Designing a minibinder against a Geobacillus GGDEF protein

A phenylalanine on one of the target's strands offers its ring to a binder, in a site that also includes tyrosines, charged loops and a helix bearing leucine and isoleucines. The target is a GGDEF domain-containing protein from Geobacillus sp. Sah69, and the binder has 72 residues in three helices. All structures and binding effects here are computed, not measured.

The target, possibly one domain of the protein: MLHLYKLLKETKEEERLLAVYFIDLARFKNINDSLGHSVGDEVLKQMADRFRTVLDQKLFLTRAGGDEFVAVAPRVNYQFILAYVRTIQQVLARPLEIEGRELILSANIGISVFPFDGEDLNTLLGHADMALYHAKEEGKFYQFYHRTINQRLIRETILESHLHRAIEIKY

The starting binder: MSVVKRFLKKNGKEYMEEGKEGLENIENLDEDEREALFPFVYGLIRLILKYGDEEFKEDVREFAKLVEKYSQ

A model of the two together, with the target as the first chain:
């Protein structure tokens, strides 16, 4: 967690976008219940190793607790954010081999973006967690944090510009 | 100057152009790319309206028209 605070501080100084991914391993409780906690711990270790290997130095990964991971990608645009989602999906799609077994995992991902969805780590994590909850609810692999789409905001932006022009012309 | 104001001053025009390009090529985007594009463009508009200077407010009107056009 301390490394995430450092990354966000550096991103604020660089004034670029940063994406936060909250990743929850689906059915991890079932693995612990049926195969034992030592198998579950090995699953988490191998998954963390895979994320680190495949994501290289482009994303910072940490374990948030239990079956949850947090990944942070600095200096992104919306296309890079999506590309990293697809990379995470590829990591999960490869079977794990643990104690002579092949295990296939799935996950859900919630995404928040600095500075759109928050200016501090706790806010960004909370919003990514809300997006994660909605991804699970809707059966989606991933979801961006949404504020309710506000067509009124867009319309008011256009109208406000017209009112400014009308006031200037009045005299 | 706030973090968001510095973000907009340094990079806001670049990100607005990225959003415009995505919107203008929306027919070539798959569903996932559209899913990523709209939170990005709405987020950018909201920040410009809240923190942007007068230079950005004229630009954001044009950008908002594109978003309205392609959000239907």
């Amino acid at each position: 967690m301390l490394h995430l605070y450092k990354l966000l501080k550096e991103t604020k100084e660089e004034e670029r976008l940063l994406a936060v991914y909250f990743i929850d391993l689906a059915r991890f409780k079932n693995i612990n219940d049926s195969l034992g906690h030592s198998v579950g711990d090995e699953v988490l270790k191998q998954m963390a190793d895979r994320f680190r290997t495949v994501l290289d130095q482009k994303l910072f990964l940490t374990r948030a607790g239990g079956d949850e991971f947090v990944a942070v990608a600095p200096r992104v645009n919306y296309q890079f954010i999506l590309a990293y989602v697809r990379t995470i999906q590829q990591v999960l799609a490869r079977p794990l081999e643990i104690e002579g077994r092949e295990l296939i995992l799935s996950a859900n991902i919630g995404i928040s973006v600095f500075p759109f969805d928050g200016e501090d780590l706790n806010t960004l994590l909370g919003h990514a967690d809300m997006a994660l909850y909605h991804a699970k609810e809707e059966g989606k692999f991933y979801q961006f944090y949404h504020r309710t789409i506000n067509q009124r905001l867009i319309r008011e932006t256009i109208l406000e510009s017209h009112l400014h022009r009308a006031i200037e012309i009045k005299y | 100057m706030s973090v968001v104001k510095r973000f907009l001053k340094k990079n806001g025009k670049e990100y607005m152009e990225e959003g415009k390009e995505g919107l203008e090529n929306i027919e070539n985007l798959d569903e996932d790319e559209r899913e990523a594009l709209f939170p990005f463009v709405y987020g950018l508009i909201r920040l410009i309206l809240k923190y942007g200077d007068e230079e950005f407010k004229e630009d954001v009107r044009e950008f908002a028209k594109l978003v309205e056009k392609y959000s239907q």

Each candidate changes the reference, meaning the best binder so far, and is compared with it.

Suppose Phe7→Leu and Glu14→His enter the binder's first helix, where Phe7 touches target Glu15, Arg16, Leu17 and Pro115, and Glu14 pairs with that arginine. What happens to binding? Little change is predicted, so the reference stays. Leu7 keeps all but Leu17, and His14 has no stable partner, suggesting that the salt bridge is dispensable.

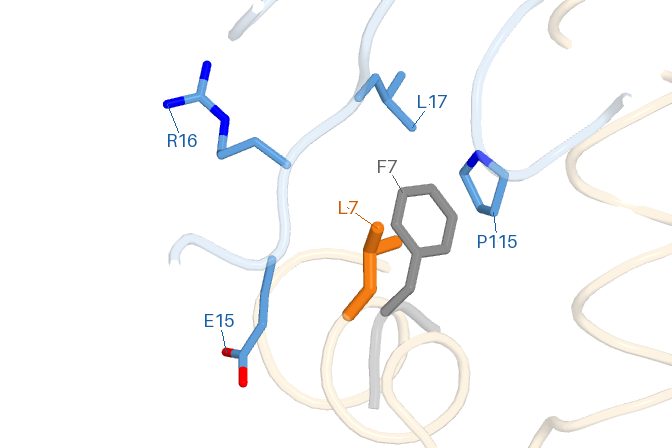
Phe7→Leu beside target Glu15, Arg16, Leu17 and Pro115, with the old side chain gray, the new one orange and target residues blue. In every panel, a dashed line is a polar contact in that particular model; the description keeps to bonds found in a majority of the models.

Will Pro39→Ile in the second helix and Arg61→Lys in the third, replacing residues against target Phe144 and Ser161 respectively, strengthen binding? Yes, by prediction, and both carry forward. Ile39 reaches target His146 and Arg147 as well as Phe144, while Lys61 makes no lasting contact. Replacing proline may steady the helix and cover more surface, though neither change is tested alone.

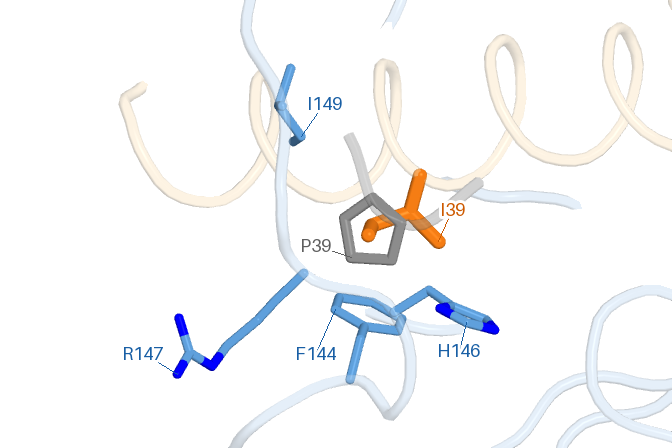
Pro39→Ile with target Phe144, His146, Arg147 and Ile149.

Binder loop residue Asp30 pairs with target Arg86, while binder Arg46 grazes target Phe116, Asp117 and His146. Assuming Asp30→Arg with Arg46→Thr is built, does it beat the reference? Probably not; they are predicted to be even, and neither change is kept. Arg30 puts like charges together, while Thr46 hydrogen-bonds to target Asn150 and touches Leu153, so the effects may cancel.

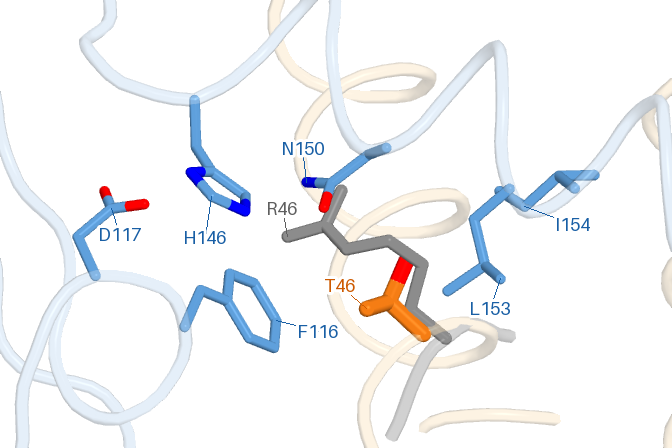
Arg46→Thr among target Phe116, Asp117, His146, Asn150 and Leu153.

Suppose Ile45→Leu alters a second-helix residue that only brushes target Thr157. What happens? Predicted binding improves, making this the reference. Leu45 rests against target Leu163. Moving the branch farther from the backbone probably suits the helix and helps the side chain reach a nonpolar partner.

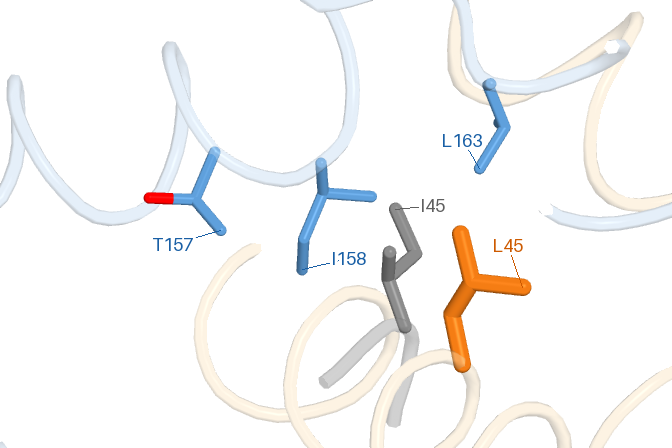
Ile45→Leu near target Thr157, Ile158 and Leu163.

Binder loop residue Leu29 skims target Tyr78, and binder Ile39 lies against target Phe144 and His146. Will Leu29→Met with Ile39→His engage the target more strongly? Yes, stronger binding is predicted, and both are kept. In a shifted pose, His39 touches target Val113 and Phe144 and hydrogen-bonds to Asp117, while Met29 remains peripheral. A ring combining packing with a polar bond is the likelier explanation, but its share is not isolated.

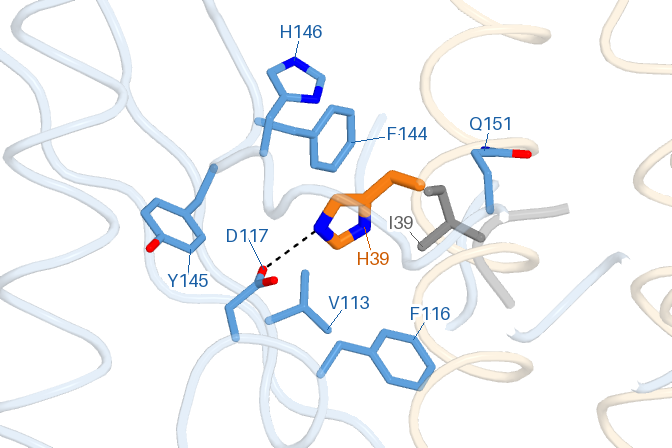
Ile39→His among target Val113, Phe116, Asp117, Phe144 and His146.

Next to that histidine, binder Phe40 sits against target Leu17, Tyr78 and Phe116. Assuming His39→Val with Phe40→Tyr is built, does it beat the reference? No, it is predicted to fall far short and is dropped. The pose moves, with Val39 retaining only target Phe144 and Tyr40 keeping the old ring's partners. Losing the bond to target Asp117, burying a hydroxyl, or both could be responsible.

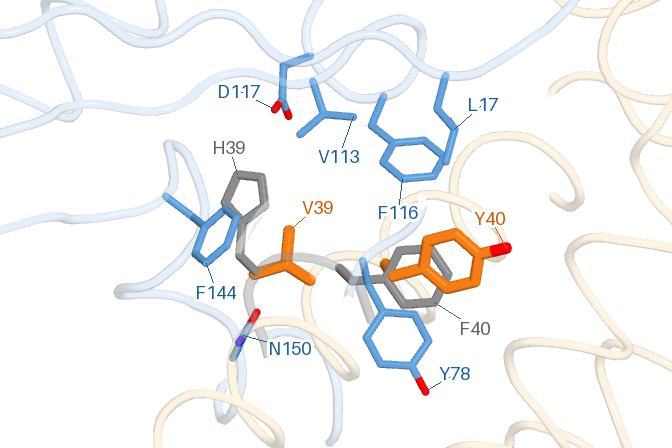
His39→Val and Phe40→Tyr with target Leu17, Tyr78, Phe116, Asp117 and Phe144.

Suppose Asn11→Gln and Gly22→Tyr enter the first helix, where Asn11 hydrogen-bonds to target Glu15's backbone and Gly22 scarcely meets target Tyr78. What follows? Predicted binding weakens, and both are discarded. Tyr22 gains packing with target Tyr78 and a bond to Gln79, but Gln11 loses the backbone bond. Glutamine may be too long, or the tyrosine may crowd its neighbors.

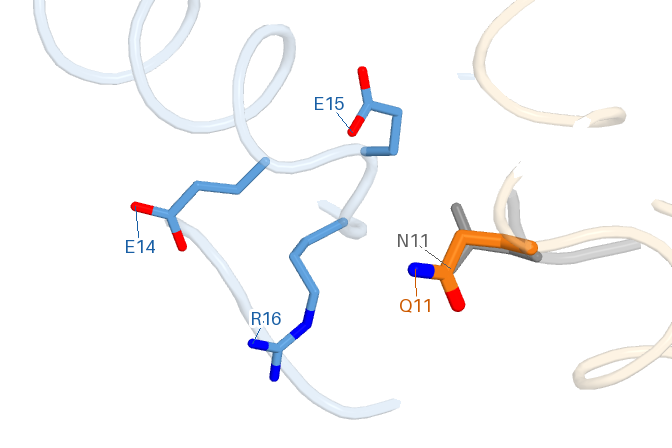
Asn11→Gln beside target Glu14, Glu15 and Arg16.

Will Glu35→Asp, shortening a second-helix residue that touches target Phe144 and hydrogen-bonds to His146, tighten binding? No, it is modelled as about equal, and the reference stands. Asp35 hardly reaches either partner, suggesting that those contacts add little.

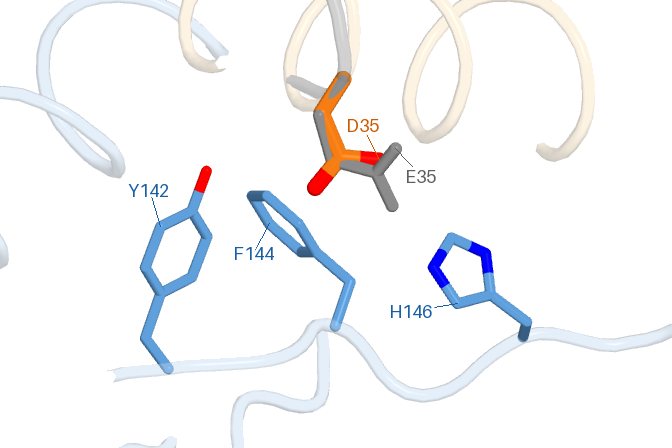
Glu35→Asp near target Tyr142, Phe144 and His146.

Assuming Glu35→Leu at that same position is combined with Leu37→Gln, replacing a leucine against target Tyr78, does the candidate win? Probably not; a tie is predicted, and it is set aside. Neither new residue makes firm contact, but binder His39 gains a hydrogen bond to Tyr78, which may compensate.

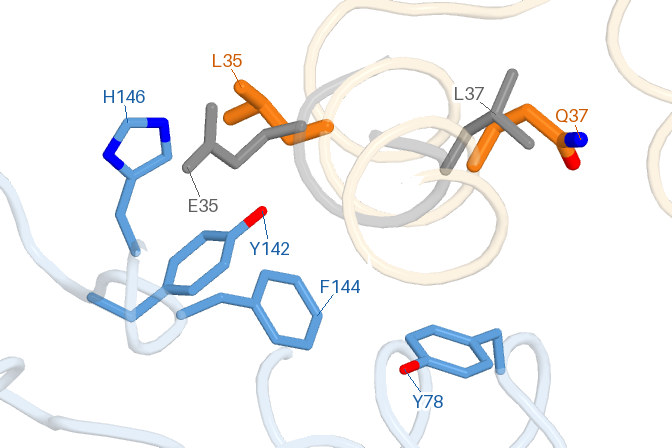
Glu35→Leu and Leu37→Gln with target Tyr78, Tyr142, Phe144 and His146.

Suppose Leu37→Met alone replaces the leucine against target Tyr78. What happens to binding? Little difference is expected, so leucine stays. Methionine meets the same ring, apparently an even trade between nonpolar chains.

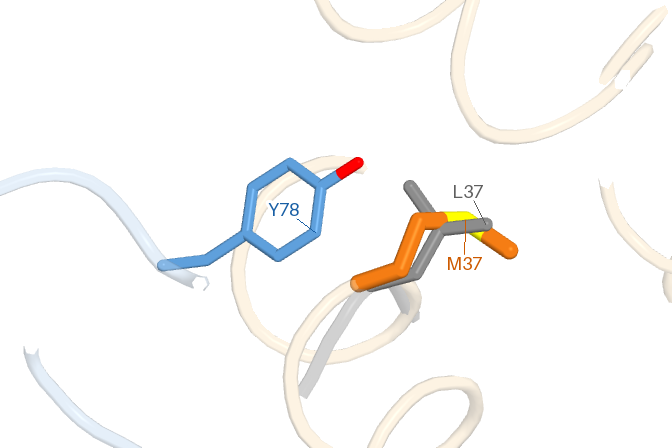
Leu37→Met beside target Tyr78.

Will Tyr51→Glu help, at a second-helix position just brushing target Glu119? No, computed binding is about the same, and tyrosine remains. Glu51 finds no steady partner, probably because it lies at the interface's edge.

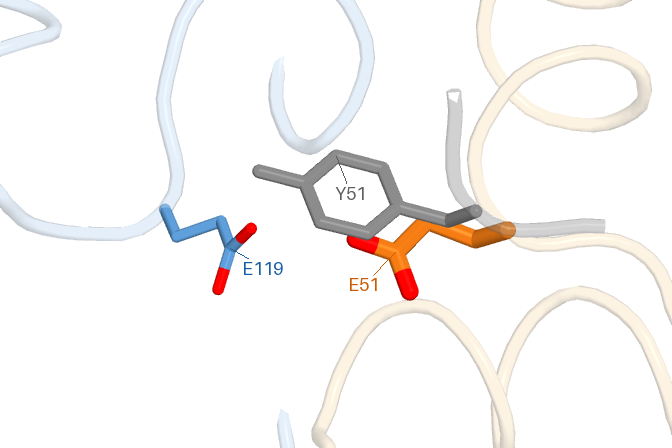
Tyr51→Glu near target Glu119.

Binder Phe7 nestles among target Glu15, Arg16, Leu17 and Pro115, while second-helix Glu33 touches target Leu82. Assuming Phe7→Lys with Glu33→Asp is built, does it outdo the reference? No, its predicted binding is far worse, and it is rejected. Lys7 bonds to the target backbone at Thr11, Glu14 and Arg16, and Asp33 pairs with target Arg86, but binder Arg6 loses its salt bridge to target Glu15. Since leucine is tolerated at position 7, burying a charge there is a plausible cost, though Asp33 may contribute.

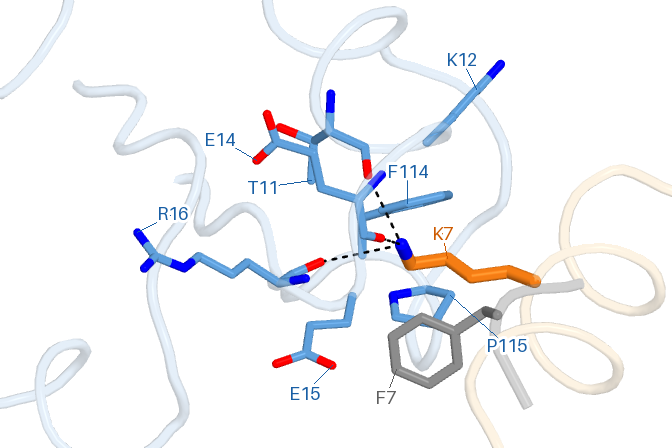
Phe7→Lys among target Thr11, Glu14, Arg16, Phe114 and Pro115.

Suppose Tyr15→Val replaces a first-helix ring against target Leu17, and Glu62→Phe a third-helix residue with no regular target contact. What happens? Binding is predicted to weaken, so the reference holds. Neither new residue engages the target. Valine seems too short to reach Leu17, although Phe62 could also disturb the binder itself.

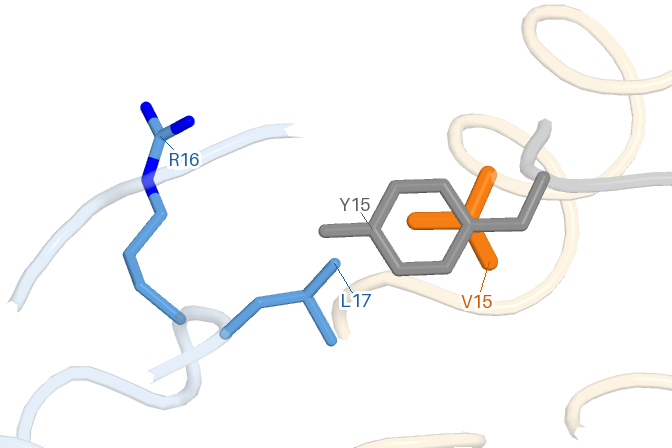
Tyr15→Val with target Arg16 and Leu17.

Will Lys65→Glu, reversing a third-helix charge against target Ile158, strengthen the hold? No, the prediction is about level, and lysine stays. Glu65 touches the same isoleucine, suggesting that charge matters little here.

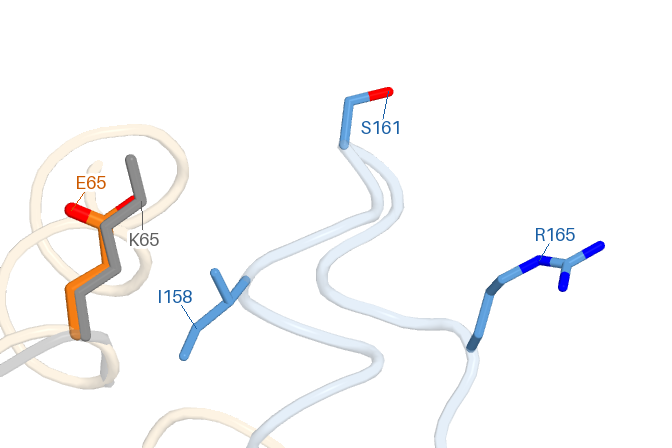
Lys65→Glu near target Ile158, Ser161 and Arg165.

Binder Asp32, in the second helix, touches target Leu82 and hydrogen-bonds to Tyr142; binder Ala64, in the third, grazes target Ile154, Thr157 and Ile158. Assuming Asp32→Tyr with Ala64→Glu is built, does it come out ahead? Probably not; it is predicted to fall short and is dropped. Tyr32 keeps the packing without the bond. Glu64 bonds to target His162, while binder Leu49 loses target Leu153 and Thr157. Either loss might outweigh the gain.

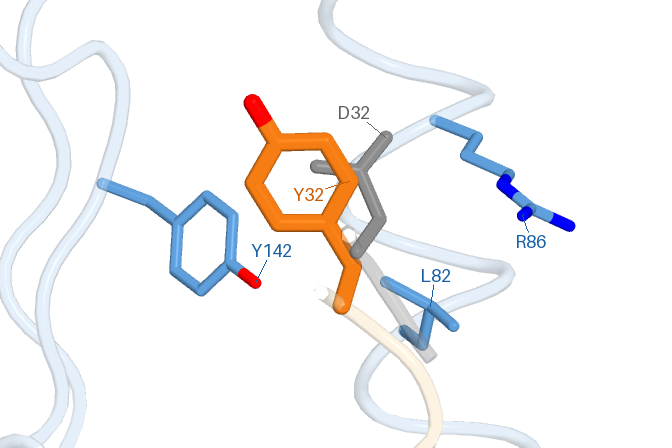
Asp32→Tyr beside target Leu82, Arg86 and Tyr142.

Suppose Leu37→Trp and Lys65→Glu replace the residues against target Tyr78 and Ile158 respectively. What happens? Predicted binding hardly moves, and neither is adopted. Trp37 still meets Tyr78, while Glu65 loses steady contact. The larger ring appears to offer no clear advantage.

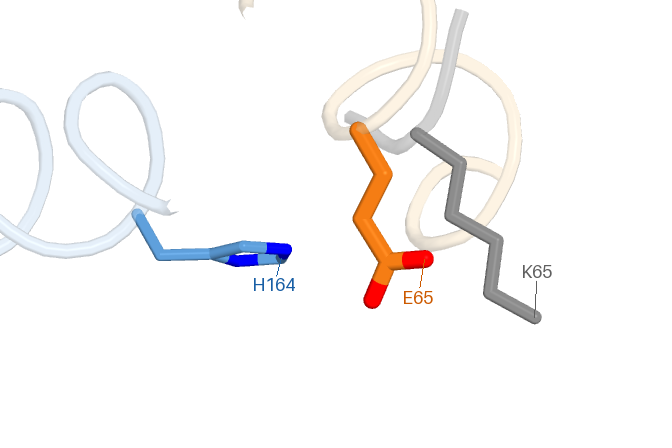
Lys65→Glu near target His164, with the old binder laid onto the new pose.

The best design carries Leu29→Met, Pro39→His, Ile45→Leu and Arg61→Lys, and is predicted to bind far better than the start, with a confidently modelled interface.

Its sequence: MSVVKRFLKKNGKEYMEEGKEGLENIENMDEDEREALFHFVYGLLRLILKYGDEEFKEDVKEFAKLVEKYSQ

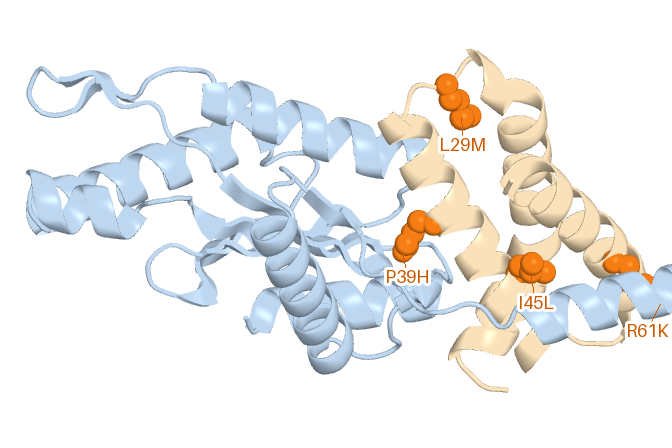
The final complex, with the target pale blue, the binder pale orange and changed side chains as orange spheres.

What does this target want from a binder? The predictions favor a second helix with nonpolar Phe40, Leu44 and Leu47 around target Phe116, and histidine at 39, touching target Phe144 while bonding to Asp117. They favor leucine at 45, the only gain shown by a lone change, which ends up against target Ile149 and Ile154. Paired changes suggest keeping a nonpolar side chain at binder position 7, a ring at 15, and short hydrogen-bonding residues at 11 and 32.

Binder positions 35, 37, 51 and 65 tolerate the alternatives tried without predicted gain. Lysine at 7 and valine at 39 with tyrosine at 40 belong to the candidates with the largest predicted losses and are best avoided, as is assuming that more hydrogen bonds must mean a better fit.